Reshaping a nanobody against a Burkholderiales DUF3135 protein

The surface this nanobody covers is mostly helical, mixing hydrophobic side chains with charged and polar ones. It belongs to a DUF3135 domain-containing protein from Burkholderiales.

Target sequence: MLTGLYARWTGQKPDPERMAYRLEDIRLAMLDMLGEEGARQHPQVARRIRFGGDAQALWYARADLMAALANASGERSARERTESLSVLFDGMLPKGLMSRPTTLRS

Starting nanobody: QVQLVESGGGLVQPGGSLRLSCAASGFTISYAIMTWVRQAPGKGPEWIAVIFFSGRTYRTDSTKGRFTISRDNAKNTLYLQMTSLKPEDTALYYCAKFTSWDTPDGYRGPGTQVTVSS

Computed backbone of the complex, before any changes:
């Protein structure tokens, strides 16, 4: 039931198309979390999120996002917010990738 | 310790309006993706709207733009503004904190009943 609702509110149909729409929802969530001020202060982070080509690329960009948020609001708040983001990646990555933090250098 | 408590439901005439509230405690709603869901008797749950971290929203087409999700971060409260209510909108309405694409429910409240009847 609720799985069908998720597909509907994302505009999704079968699972392969649902994954493509989920990727765009993740990108939007990460850009929303960074915000206009964050994107202005960290344009390379914003570009990495905008140009990430798949879920793994966006997963790696989480470290850059967390660093940007820590600059604006402190490390504890940044960690809490980026951890809330991880639920969006559930089912989008190879098994095991989410249990090992991945960091990309800017 | 996460709690969600809905209010504002009741009996309303067709064409009427209601504003539902969802008071959140134990977490900051702007750090979560929040939803409104409804469930009519004998039917499965139907999501209505979602609000993201920045305040950007999406809503189901089935309500044809009559329902608007919003929030007040200072009060840690989520809202659903309902207009042009129809008997088909009769349901238990509850808010939920999104936890997973595959989980039917996240953390949710007990709901508030909306009954649209002449």
């Amino acid at each position: 039931m609720l799985t069908g609702l998720y597909a509907r509110w994302t505009g999704q149909k079968p699972d392969p198309e649902r994954m493509a729409y989920r990727l765009e929802d993740i990108r939007l969530a990460m850009l929303d979390m960074l915000g206009e001020e964050g994107a202005r202060q960290h344009p390379q982070v914003a570009r990495r999120i905008r140009f990430g080509g798949d879920a793994q690329a966006l997963w790696y960009a989480r470290a850059d996002l967390m660093a940007a948020l820590a600059n604006a609001s402190g490390e504890r708040s940044a960690r809490e917010r980026t951890e809330s983001l991880s639920v969006l990646f559930d089912g989008m990555l190879p098994k095991g990738l989410m249990s090992r933090p991945t960091t990309l250098r800017s | 310790q996460v709690q969600l408590v809905e209010s504002g439901g009741g009996l309303v005439q067709p064409g009427g309006s209601l504003r539902l509230s969802c008071a959140a405690s134990g977490f900051t709603i702007s750090y979560a993706i929040m939803t409104w869901v409804r469930q009519a008797p004998g039917k499965g749950p139907e999501w209505i709207a979602v609000i993201f971290f920045s305040g950007r929203t999406y809503r189901t087409d089935s309500t044809k733009g009559r329902f608007t999700i919003s929030r007040d971060n200072a009060k840690n409260t989520l809202y659903l503004q309902m207009t042009s209510l129809k008997p088909e909108d009769t349901a238990l309405y509850y808010c939920a904190k999104f936890t997973s694409w595959d989980t039917p429910d996240g953390y949710r409240g007990p709901g508030t009943q909306v009954t649209v009847s002449s």

However believable they look, all structures and outcomes here are computed, not measured. Numbering is sequential along each chain, without an antibody scheme. Every change is to the nanobody, whose binding loops are CDR1, CDR2 and CDR3. Each mutant is built from the running best and compared with it.

Q: Tyr58 in CDR2 rests against target Leu28, while Pro104 in CDR3 has no steady partner. How does p.Tyr58Lys/p.Pro104Ala fare?

A: It comes out behind in the prediction and cannot be placed reliably. Neither change can be blamed alone.

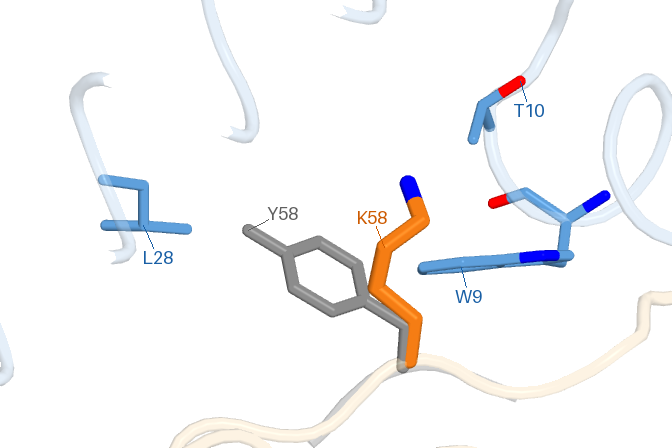
The p.Tyr58Lys change overlaid on the earlier pose near target Trp9, Thr10 and Leu28, with the old side chain gray, the new orange and target residues blue. Throughout, dashed lines are the polar contacts of just the one model drawn; some don't hold up in repeat predictions, and the text doesn't count them.

Q: Thr103 in CDR3 makes no lasting contact. What does p.Thr103Tyr do?

A: It gives a better predicted binder and is kept. The tyrosine only grazes target Trp9, but the nanobody shifts, packing its Val37 against that tryptophan and forming a backbone hydrogen bond to it through Pro45. The repositioning may explain the gain.

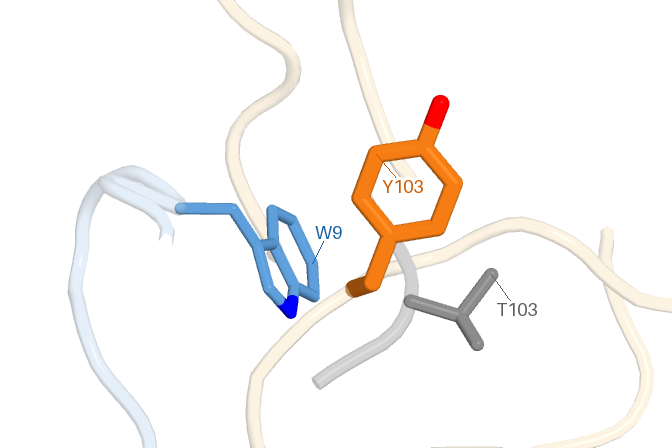
The p.Thr103Tyr change beside target Trp9.

Q: Ala32 in CDR1 just brushes target Ser84. What follows from p.Ala32Tyr?

A: The mutant comes out ahead in the prediction and becomes the running best. Tyr32 lies against target Glu80, Glu83 and Ser84 and hydrogen-bonds to Glu83. Its ring and hydroxyl probably reach helix surface that alanine cannot.

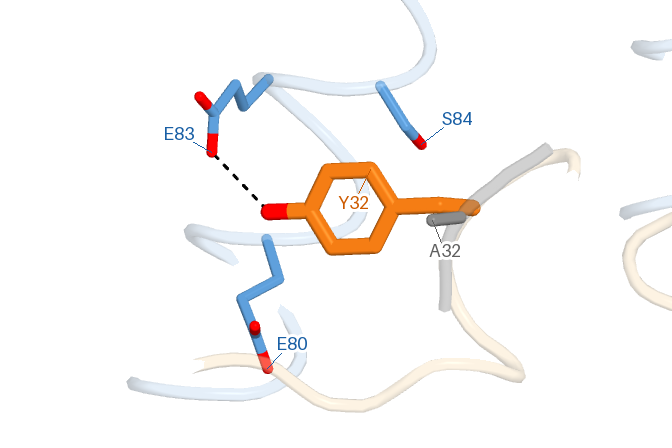
The p.Ala32Tyr change with target Glu80, Glu83 and Ser84.

Q: Tyr103 only grazes target Trp9. Does p.Tyr103Met matter?

A: Yes, this is a poorer predicted binder. Methionine grazes the same residue, but CDR1 loses hydrogen bonds to target Glu80 and Glu83, suggesting an indirect effect on how the nanobody sits.

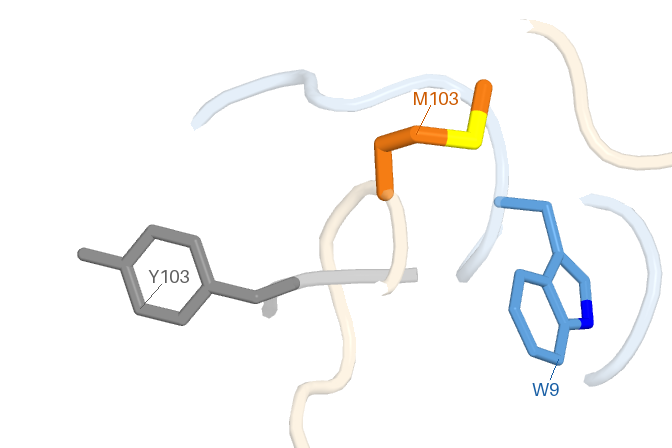
The p.Tyr103Met change beside target Trp9.

Q: Ser54 in CDR2 hydrogen-bonds to target Asp32 through both backbone and side chain. What about p.Ser54Gly?

A: In the prediction it falls behind. Only the backbone bond survives, and binder Thr28 loses its bonds to target Glu80. New hydrophobic contacts elsewhere apparently do not make up for the missing hydroxyl.

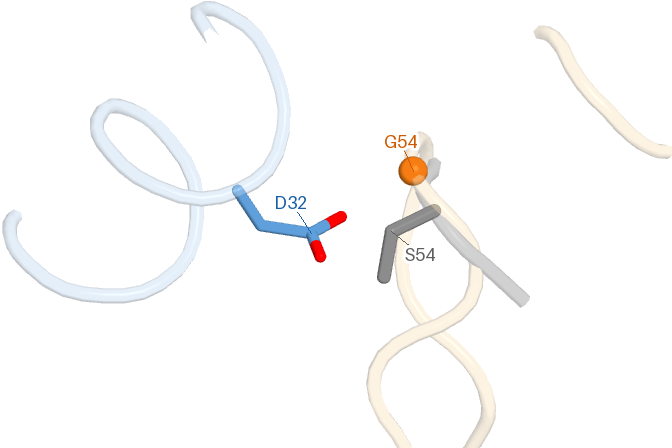
The p.Ser54Gly change beside target Asp32.

Q: Tyr31 in CDR1 contacts target Ser77, Glu80 and Arg81, hydrogen-bonding to Ser77 and, by its backbone, to Ser84. How does p.Tyr31Asn compare?

A: It is a better predicted binder and carries forward. Asparagine keeps both bonds and adds one to target Glu80. Its amide, a good donor for a carboxylate, seems to outweigh a lost salt bridge between binder Asp102 and target Arg22.

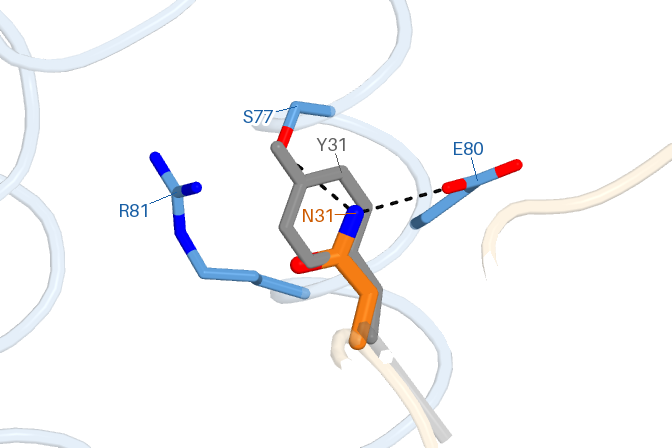
The p.Tyr31Asn change with target Ser77, Glu80 and Arg81.

Q: Phe53 in CDR2 sits against target Ala29, Met33 and Ser84, its backbone bonded to Asp32. What does p.Phe53Trp bring?

A: The prediction is about level, so phenylalanine stays. Tryptophan retains those contacts, reaches target Leu85 and hydrogen-bonds to Ser84. Either ring seems to cover this patch adequately.

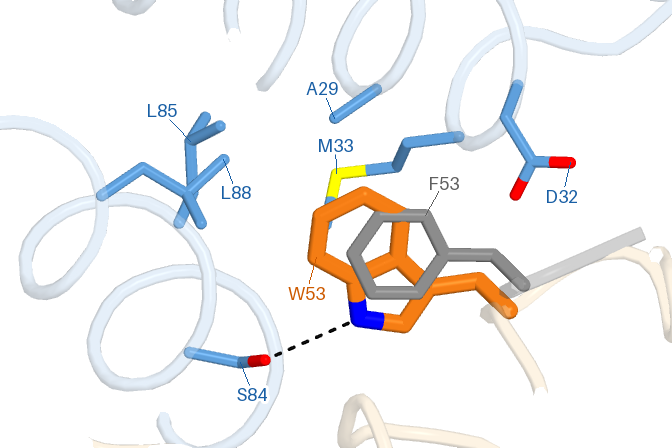
The p.Phe53Trp change among target Ala29, Asp32, Met33, Ser84, Leu85 and Leu88.

Q: Tyr32 touches target Glu80, Glu83 and Ser84, while Pro104 still lacks a steady partner. Where does p.Tyr32His/p.Pro104Arg land?

A: Far behind in the prediction. His32 loses both packing and hydrogen bond with target Glu83, and Arg104 finds no stable contact. The shorter ring may contribute, but the changes are not separated.

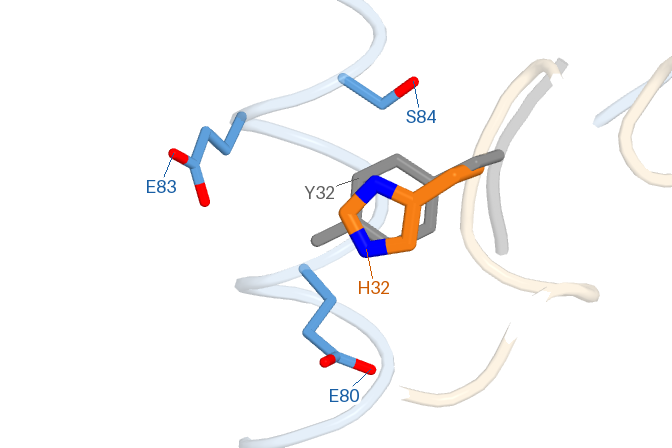
The p.Tyr32His change with target Glu80, Glu83 and Ser84.

Q: Phe53 still covers target Ala29, Met33 and Ser84. What happens with p.Phe53Ser?

A: The result is a much poorer predicted binder with no dependable placement. Since tryptophan is tolerated, this largely hydrophobic patch probably needs nonpolar bulk that serine lacks.

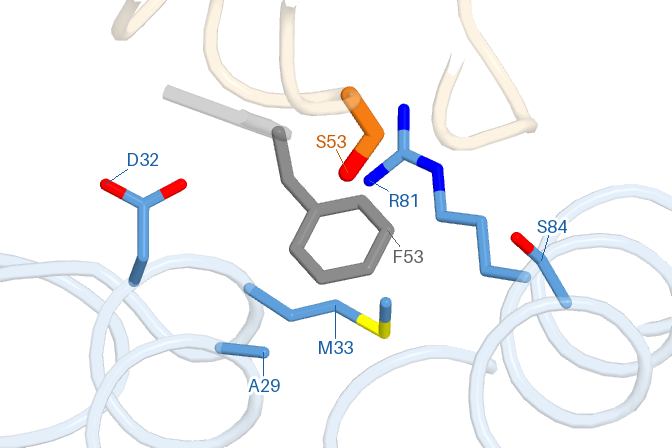
The p.Phe53Ser change among target Ala29, Asp32, Met33, Arg81 and Ser84.

Q: Ser54 bonds to target Asp32, and Pro104 has no regular contact. How does p.Ser54Gly/p.Pro104Ala do?

A: It comes out far behind in the prediction. The nanobody shifts: Ala104 meets target Leu5 and Trp9 and forms backbone bonds with Tyr6 and Ala7, while Gly54 hardly reaches target Asp32. A loosened CDR2 is a plausible cause, consistent with the earlier glycine mutant.

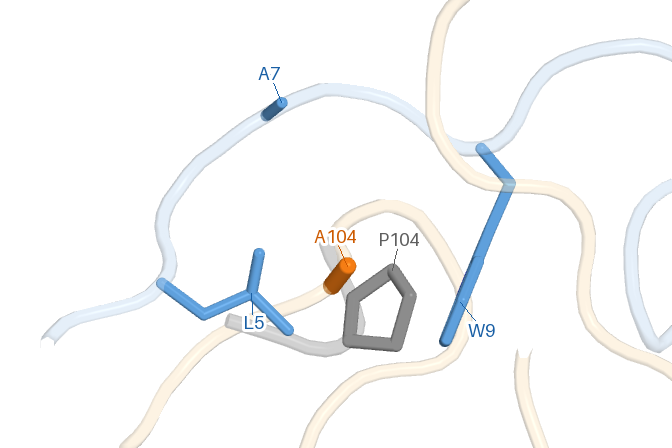
The p.Pro104Ala change near target Leu5, Ala7 and Trp9, with the old binder overlaid on the new pose.

Q: Thr35 in CDR1 has no steady contact, and Ser100 in CDR3 skims target Val87. What comes of p.Thr35Tyr/p.Ser100Gly?

A: The pair comes out ahead in the prediction, and both changes stay. Tyr35 packs against target Trp9, while Gly100 still skims the valine. Aromatic packing or added loop flexibility could help, but neither change is tested alone.

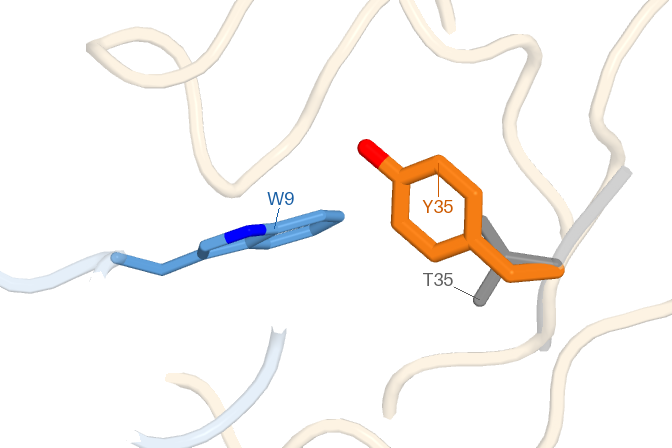
The p.Thr35Tyr change beside target Trp9.

Q: Thr28 in CDR1 hydrogen-bonds to target Glu80 by backbone and side chain. What is the effect of p.Thr28Tyr?

A: Predicted binding hardly moves, and threonine stays. Tyrosine trades the side-chain bond for contact with target Arg76, apparently an even exchange.

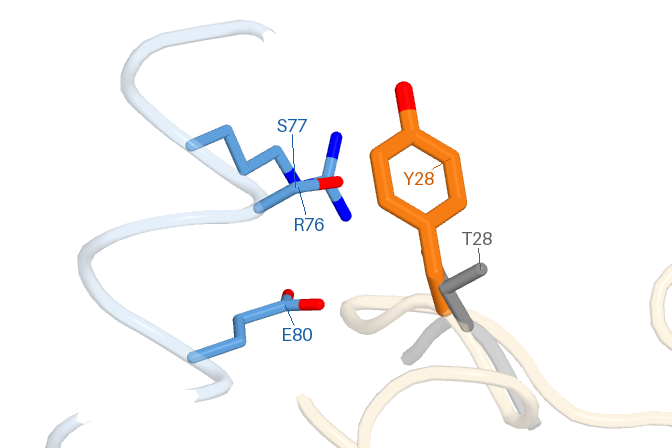
The p.Thr28Tyr change with target Arg76, Ser77 and Glu80.

Q: Tyr103 lightly touches target Trp9. How about p.Tyr103Trp?

A: The two roughly tie in the prediction, so tyrosine remains. Trp103 has no steady contact, binder Tyr35 and Pro104 leave target Trp9, and binder Phe52 gains target Leu28. With threonine and methionine both less favored, an aromatic ring may help indirectly.

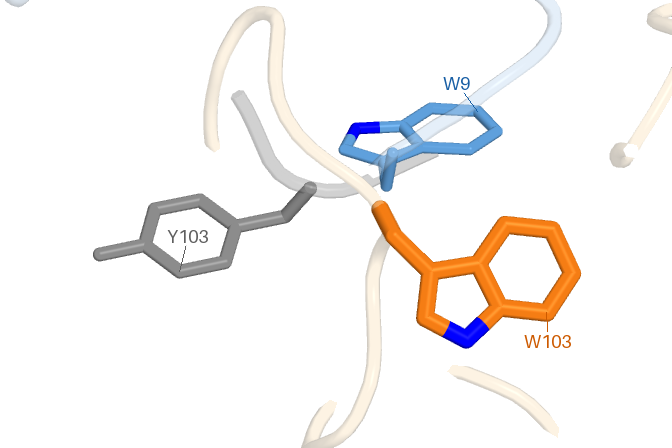
The p.Tyr103Trp change near target Trp9.

Q: Thr99 in CDR3 scarcely reaches target Val87. Does p.Thr99Val make a difference?

A: Essentially none is predicted, and it is not kept. Valine only brushes target Val87 and Asp90, suggesting a peripheral position.

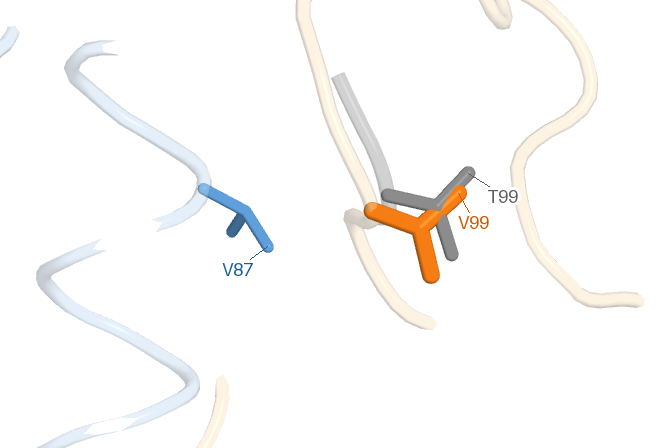
The p.Thr99Val change beside target Val87.

Q: Phe52 in CDR2 lies against target Leu2 and Ala29. What does p.Phe52His give?

A: A far poorer predicted binder. Histidine keeps target Ala29 but loses Leu2. The smaller, more polar ring probably suits these hydrophobic partners less well.

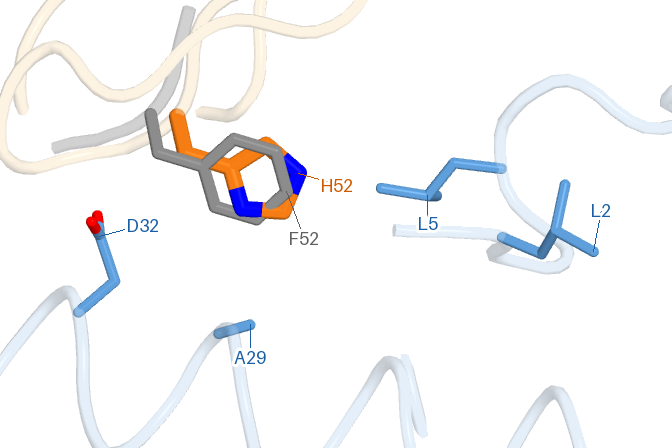
The p.Phe52His change among target Leu2, Leu5, Ala29 and Asp32.

Q: Pro104 now rests on target Trp9. How does p.Pro104Met fare?

A: It draws about even in the prediction, so proline stays. Methionine finds no steady partner, but the nanobody shifts, bringing its Trp47 and Val50 against the target's Trp9 to Gly11 stretch. That may offset lost contacts with target Leu5.

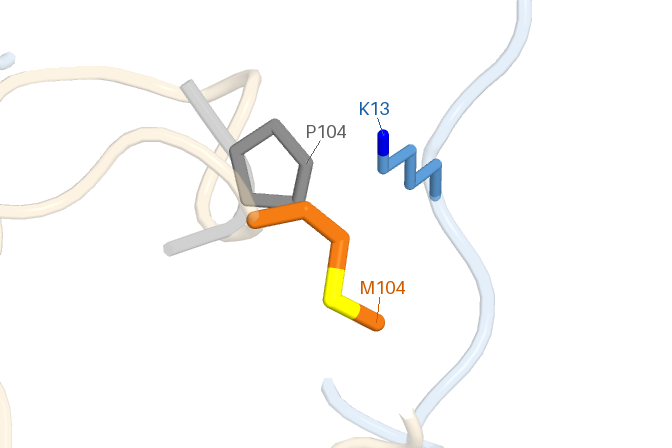
The p.Pro104Met change near target Lys13, with the old binder overlaid on the new pose.

Q: Tyr32 spans target Glu80, Glu83 and Ser84. What follows from p.Tyr32Glu?

A: The prediction puts this mutant far behind. The nanobody adopts a different pose, with no lasting contact from its Glu32. Repulsion from the target's glutamates is a likely reason, along with loss of the ring.

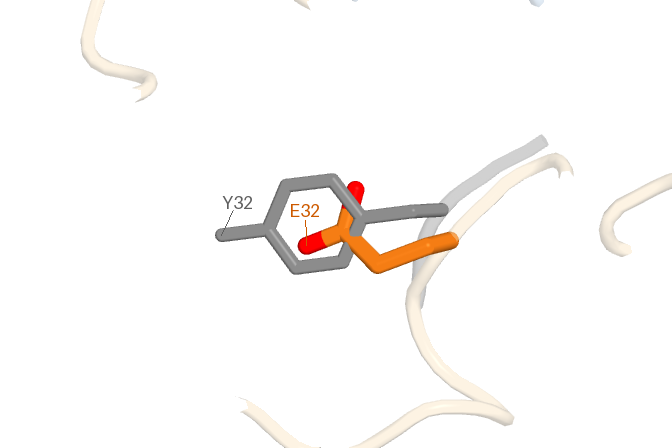
The p.Tyr32Glu change, with the old binder overlaid on the new pose and no target residue near enough to draw.

Q: Asn31 hydrogen-bonds to target Ser77, Glu80 and Ser84 and touches Arg81. What does p.Asn31Asp do?

A: It makes a much poorer predicted binder, whose placement is uncertain. Aspartate is nearly the same size but replaces a hydrogen-bond donor with a negative charge, which target Glu80 probably repels.

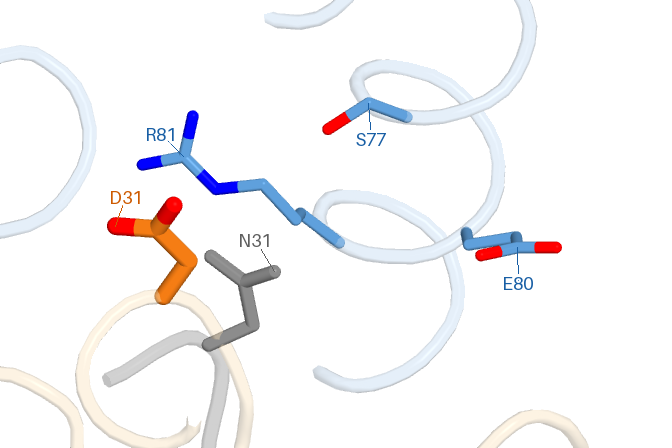
The p.Asn31Asp change with target Ser77, Glu80 and Arg81.

The overall best carries p.Tyr31Asn/p.Ala32Tyr/p.Thr35Tyr/p.Ser100Gly/p.Thr103Tyr. It is a far better predicted binder than the start, with a confidently modelled interface.

Final nanobody: QVQLVESGGGLVQPGGSLRLSCAASGFTISNYIMYWVRQAPGKGPEWIAVIFFSGRTYRTDSTKGRFTISRDNAKNTLYLQMTSLKPEDTALYYCAKFTGWDYPDGYRGPGTQVTVSS

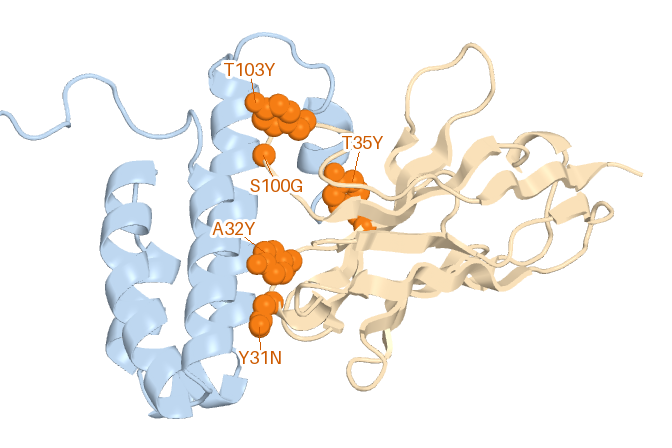
The final complex, with the target pale blue, the binder pale orange and side chains that differ from the start as orange spheres.

Against target Glu80 and Glu83, the predictions favor neutral hydrogen-bond donors, namely binder Asn31 and Tyr32. Around target Ala29 and Asp32, they favor phenylalanine at binder position 52, phenylalanine or tryptophan at 53 and serine's hydroxyl at 54. Near target Trp9, they favor an aromatic residue at binder position 103, and Tyr35 introduced together with Gly100. Binder Phe98 and Trp101 cover target Leu5 and Leu88, though neither is varied.

The predictions argue against acidic side chains at binder positions 31 and 32, smaller polar replacements at 52 and 53, and glycine at 54.